The target was a DUF2283 domain-containing protein from Archaea.

Target sequence: MKVEYDKEADAAYIYLKYPILDGEAKRTIQLNDNIVLDFDKDKKLIGVEILDASSVLNRKALLEVQSS

Starting nanobody (VHH), numbered sequentially along the chain: DVQLVESGGGLVQPGGSLRLSCAASGFSFRSYTVGWFRQAPGKEREFIGAIRRISGIKFYAVSVKGRFTISRDNSKNTLYLQMNSLRPEDTAVYYCAAASTVDDAELGLADYWGQGTLVTVSS

This is the structural model for those sequences.
């Protein structure tokens, strides 16, 4: 499991499977304004994109991702 | 002022290759999913592919999968399309687009569009 955070875009990506190979994400569902879910061909959740991440994620968690 | 400017189009023989570029300015390029569409004369605009922000996850239309490769360079605010094994049916005006969500880019509801670059594949 891996997390990336882009501070300039204020967006994060949580890889539930890493790496995600080209073509592996087959379905994408935007759950709400902040959360996007990516699924593979077998309907398994492989990643989560978080928009406006500083408003959704705990500040300590964001700082730990940036430091790792 | 928001701009998306495509370049690299031209005339190429079947089986040939072209690389298109889309230079972006006036908005936060890295915060958008970006992608390519094309429109042949008399046809509806067709989704070609997109590349997600952050993750770089790529999506391709079935018609171009394996032949076209999308990439982006956030430091240069530029989106690319490498087109290989070109066919006459690839002849179209190619547009770059930027969307706040993947659904918007795939459905043609992008926030910003370029003016297009013509690609002609002919003997």

All structures and binding outcomes described here were computed rather than measured.

The first step was I57R in the binder's CDR2, where the isoleucine lay against target Y13 and I20. Predicted affinity decreased, and the starting design stayed on as the parent. The variant could not be placed reliably, but a long, charged side chain may have been a poor match for those hydrophobic neighbours.

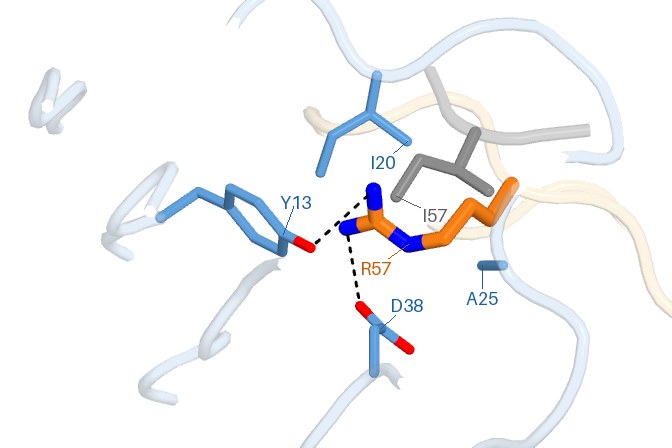
I57R near target Y13, I20, A25 and D38, with the old side chain in gray, the new one in orange and target residues in blue. Only one of the repeated predictions is pictured each time, with dashes for its possible hydrogen bonds; the discussion ignores those that don't recur across predictions.

Next came R53K, at a CDR2 arginine that formed a salt bridge with target E49 and rested on E49 and L51. It was predicted to impair binding and was dropped. No dependable pose emerged. Since lysine kept the positive charge, arginine's reach or its flat guanidinium group probably mattered too.

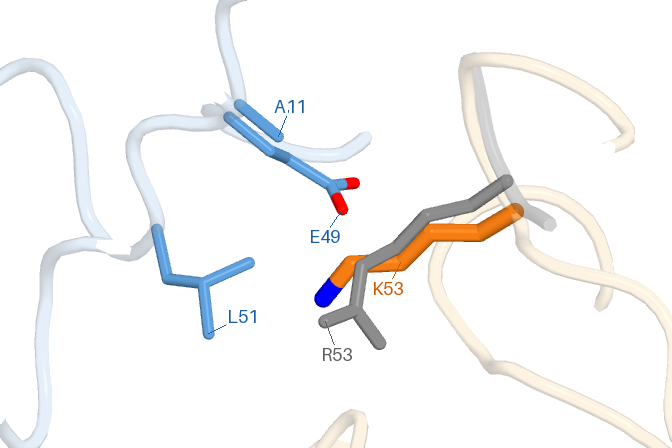
R53K beside target A11, E49 and L51.

S55I+I57T changed a CDR2 serine touching target Y13 and Y15, along with the isoleucine on Y13 and I20. The pair was predicted to be harmless but offered no gain, so the parent was retained. Binder I55 met the same tyrosines, while T57 kept I20 and lost Y13. Elsewhere, binder K58 gained a backbone hydrogen bond to target D22 and binder F59 left target A25, so gains and losses may have cancelled.

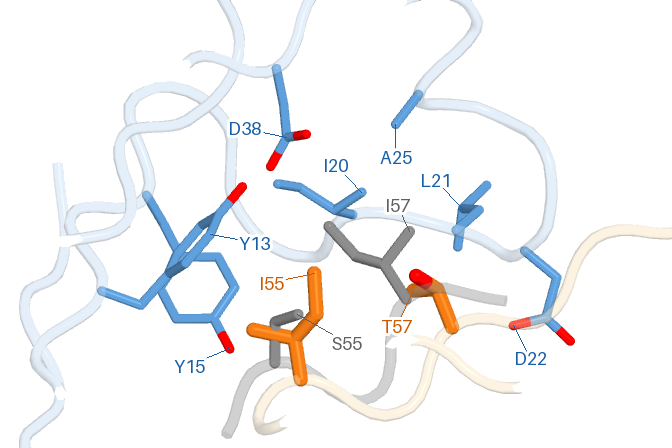
S55I+I57T among target Y13, Y15, I20, D22 and A25.

Step 4 was R52F+I54Y+S55I, all in CDR2. R52 had formed salt bridges with target D38 and E49, I54 had sat against D6, A11 and Y13, and S55 against Y13 and Y15. The variant was predicted to bind more weakly and was discarded, its position on the target uncertain. Removing a positive charge beside acidic residues was a plausible cause, though the bulk of Y54 could also have contributed.

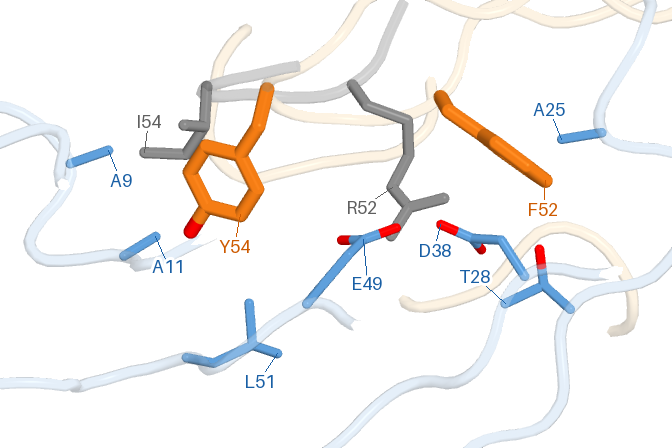
R52F and I54Y with target A11, D38, E49 and L51.

In CDR1, R30S+S31I replaced an arginine paired with target D6 and E8 and a serine that grazed target A9. This was expected to hurt, and the parent stood. The model gave no trustworthy contacts, but serine could not have supplied the charge that complemented this acidic patch.

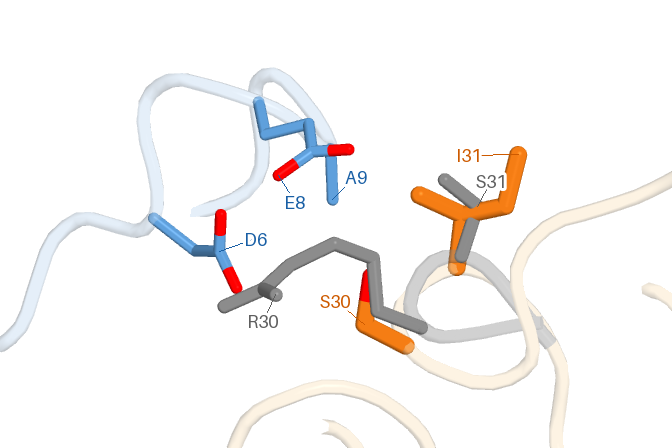
R30S+S31I laid onto the parent's pose, near target D6, E8 and A9.

I54R+S55V returned to the CDR2 residues that together covered target D6, A11, Y13 and Y15. Predicted affinity fell, and neither substitution was kept. The binding geometry was unresolved. Arginine may have been uncomfortable against the target's alanine and tyrosine, although its effect could not be separated from the valine's.

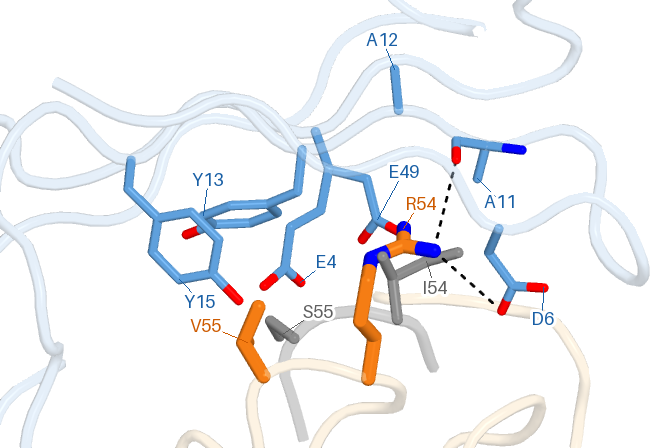
I54R+S55V facing target E4, D6, A11, Y13 and Y15.

Step 7, S28Y, altered a CDR1 serine that had no consistent contact with the target. It was predicted to improve binding, and the variant became the parent. Y28 hydrogen-bonded to target D6 and lay against D6, E8 and A9, while binder R30 gave up its contact with E8, salt bridge included. The larger side chain apparently reached surface that serine could not, offering a ring for packing and a hydroxyl for the carboxylate.

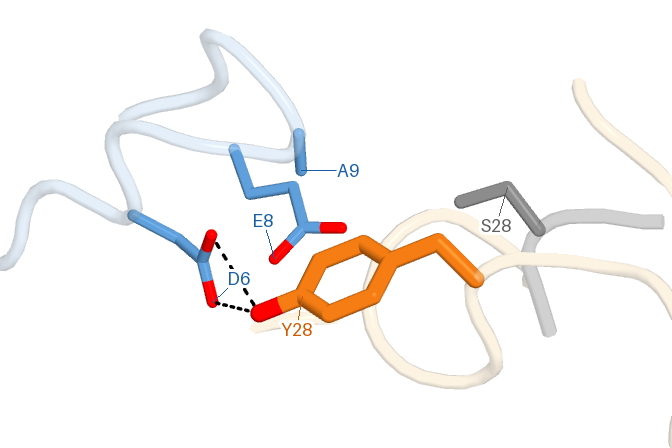
S28Y next to target D6, E8 and A9.

I54M+S55A+L107A followed. In the new parent, I54 touched target A11 and Y13, S55 touched Y13 and Y15, and L107 in CDR3 made no lasting contact. The combination was predicted to be harmful and was set aside. M54 spread across target E4, D6, A11, A12, Y13 and E49, and A55 kept the tyrosines, but binder Y28 lost its hold on D6 and A9. The wider contact in CDR2 may have come at the expense of CDR1.

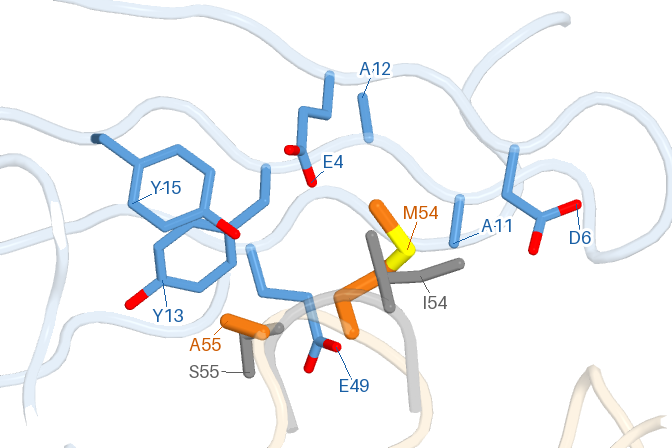
I54M and S55A with target E4, D6, A11, A12, Y13, Y15 and E49.

Y28T+L107R exchanged the binder tyrosine on target D6, E8 and A9, plus the noncontacting leucine. Predicted affinity decreased, so the parent kept both. T28 only brushed E8, and R107 found no stable partner. Binder R30 recovered its salt bridge to E8, which seemingly did not make up for the missing tyrosine.

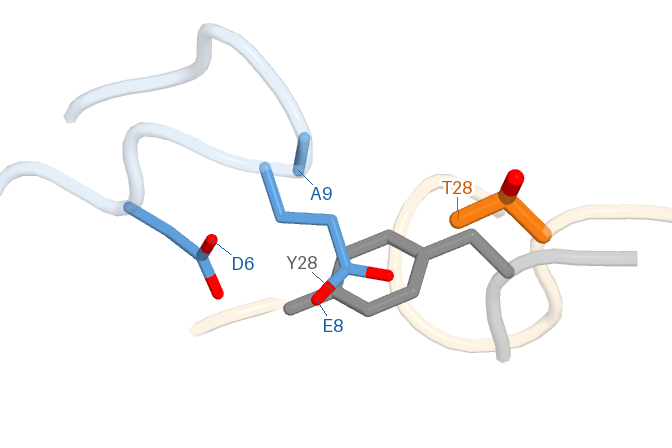
Y28T alongside target D6, E8 and A9.

Step 10 made T101F+V102H in CDR3, where T101 skimmed target Q30 and V102 rested on target V36. This design was predicted to bind more tightly and took over as the parent. F101 settled against target D33 and L51. H102 retained V36, reached target T28 and made a backbone hydrogen bond to Q30. Broader coverage of the target was the likely benefit, though neither substitution was added alone.

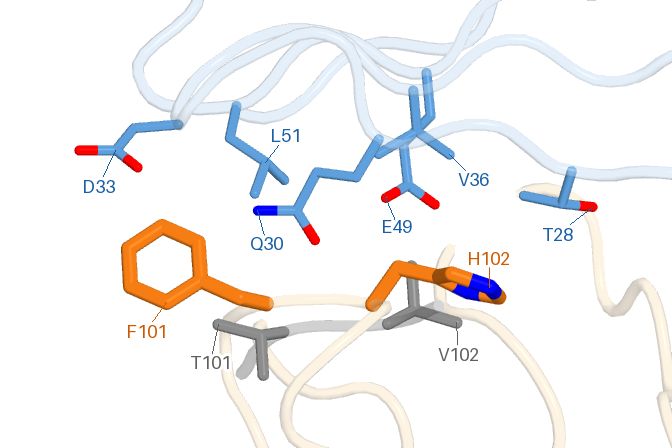
T101F+V102H among target T28, Q30, D33, V36 and L51.

Y28T+F101Y then changed the binder rings lying on target D6, E8 and A9 and on target D33 and L51, respectively. Predicted affinity dropped sharply, and the pair was rejected. With no reliable complex to inspect, the cost of losing Y28 could not be separated from that of adding a hydroxyl at position 101.

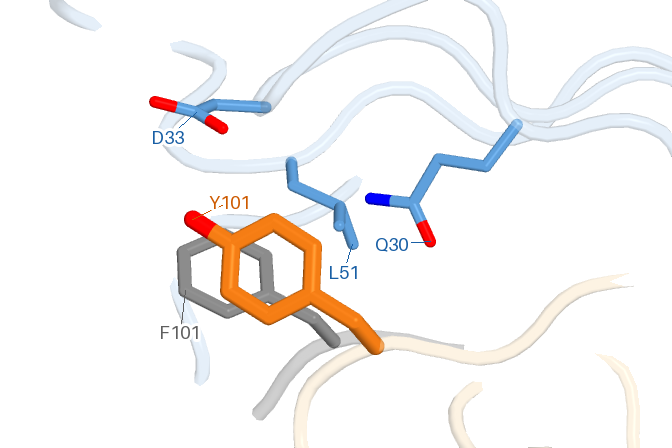
F101Y near target Q30, D33 and L51.

H102T replaced only the CDR3 histidine that contacted target T28, Q30 and V36. It was predicted to impair binding severely, so histidine stayed. The variant had no convincing pose. A short, branched threonine probably could not span the surface that the imidazole ring had covered.

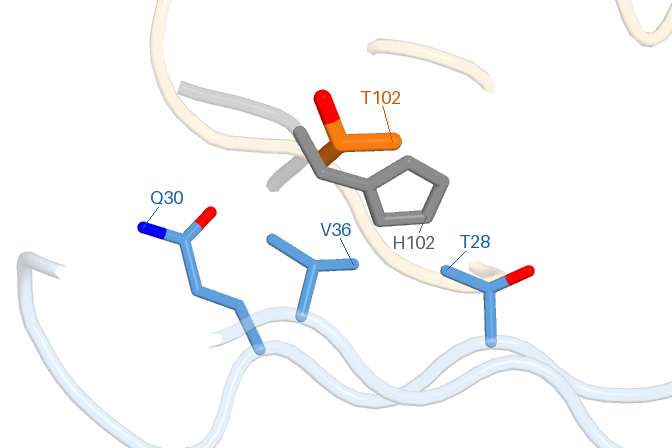
H102T beside target T28, Q30 and V36.

In step 13, Y28T+R52Q swapped the tyrosine hydrogen-bonded to target D6 and the arginine paired with target D38 and E49. This was expected to hurt badly and was not carried forward. The model could not settle on a placement. Glutamine can donate hydrogen bonds but has no charge, so lost salt bridges may have compounded the loss of Y28.

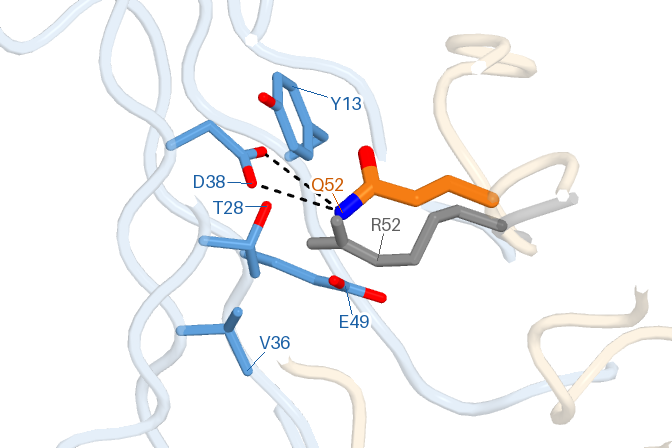
R52Q with target Y13, T28, V36, D38 and E49.

R30K+S100R+L107A involved the CDR1 arginine bridging to target D6, a CDR3 serine in marginal contact with target L51, and the leucine with no regular partner. Predicted affinity increased, and all three substitutions entered the parent. K30 preserved the D6 salt bridge, R100 formed one with target D52, and A107 remained out of contact. The added charge pair was the most visible explanation, but it was not tested in isolation.

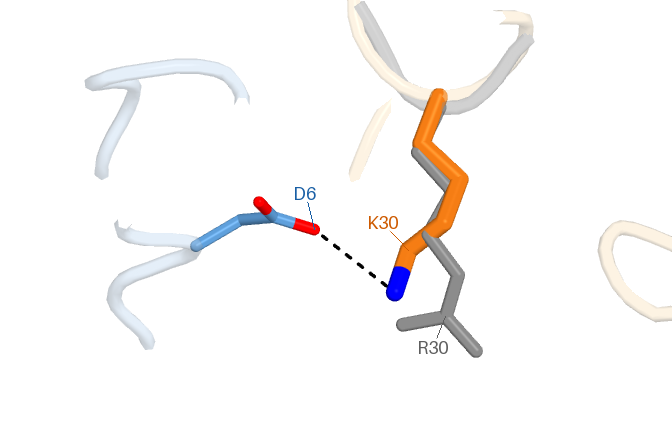
R30K next to target D6.

Y32K+F101T changed a CDR1 tyrosine with no persistent contact and restored the original threonine where F101 lay on target D33 and L51. The pair was predicted to be helpful and was adopted. K32 did not engage the target, while T101 hydrogen-bonded to Q30 and touched Q30 and L51. Binder R100 traded its D52 salt bridge for hydrogen bonds to target N34 and the D33 backbone, plus contact with L51. The smaller residue may have let CDR3 resettle, and K32 may have added general attraction to an acidic surface.

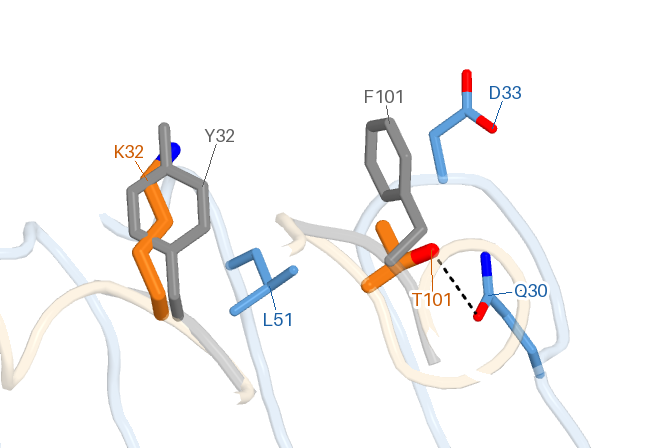
Y32K+F101T with target Q30, D33 and L51.

Step 16 was S31R+R52K+R100E. Binder S31 had touched target A9, R52 had paired with D38 and E49, and R100 had engaged D33, N34 and L51. The variant was predicted to bind far more weakly, leaving the parent unchanged. No credible pose was found. Glutamate near target D33 and D52 could have been repelled, though a shorter reach at binder position 52 or crowding at 31 was also possible.

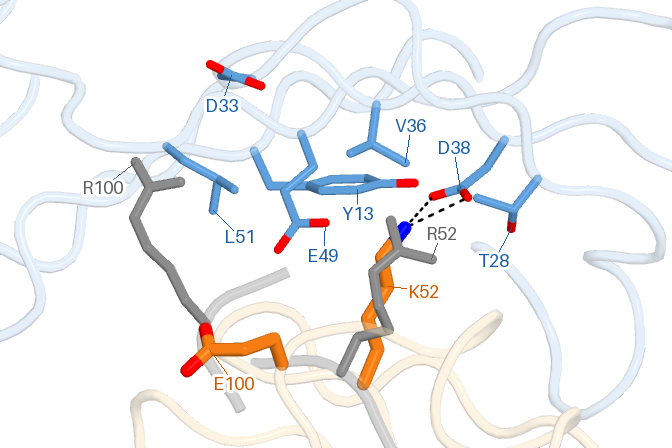
R52K and R100E near target D33, D38, E49 and L51.

Y28T+R53G replaced the tyrosine on target D6, E8 and A9 and the arginine that bridged to target E49 and leaned on L51. Predicted affinity decreased steeply, and both substitutions were dropped. T28 touched only E8, and G53 had no stable contact. Binder K30 gained a salt bridge to E8, but binder R100 and H102 slipped off target L51 and V36, respectively. Shrinking both side chains appeared to loosen the interface as far away as CDR3.

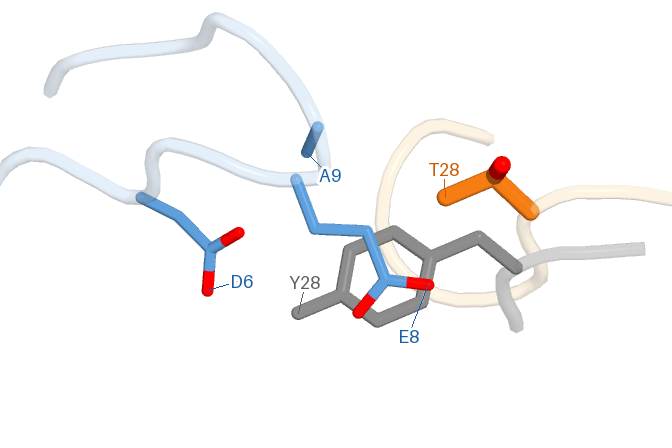
Y28T facing target D6, E8 and A9.

The best design was the parent from step 15, carrying S28Y+R30K+Y32K+S100R+V102H+L107A. It was predicted to bind far more tightly than the start, with a confidently modelled interface.

Final sequence: DVQLVESGGGLVQPGGSLRLSCAASGFYFKSKTVGWFRQAPGKEREFIGAIRRISGIKFYAVSVKGRFTISRDNSKNTLYLQMNSLRPEDTAVYYCAAARTHDDAEAGLADYWGQGTLVTVSS

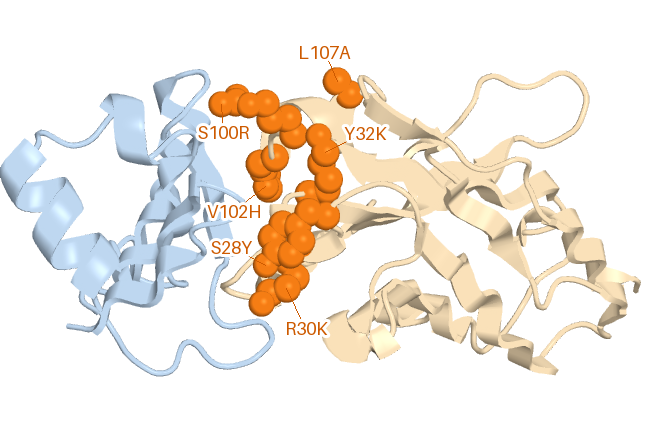
The whole final complex, with the target in pale blue, the binder in pale orange and the side chains that differ from the start as orange spheres.

Overall, the predictions favored a binder that met this target's acidic residues with positive charge and covered the nonpolar surface between them. In CDR2, that meant arginines at 52 and 53 for the target's D38 and E49 patch, with K58 facing target D22. Isoleucines at 54 and 57 and serine at 55 surrounded target Y13, although S55I+I57T was tolerated. In CDR1, the preference was for tyrosine at 28 over target D6, E8 and A9, and arginine or lysine at 30. In CDR3, it was for histidine at 102 against target T28 and V36, accompanied in the best design by R100 near target D33 and N34 and by T101 and D103 on target Q30.

The predictions went against variants that removed the charge at binder positions 30, 52 or 53, reversed it at 100, put arginine at 54 or 57, or shrank Y28 or H102 to threonine. Many of those changes came in combinations, so the clearest ones to avoid were those made alone: I57R, H102T and even the conservative R53K.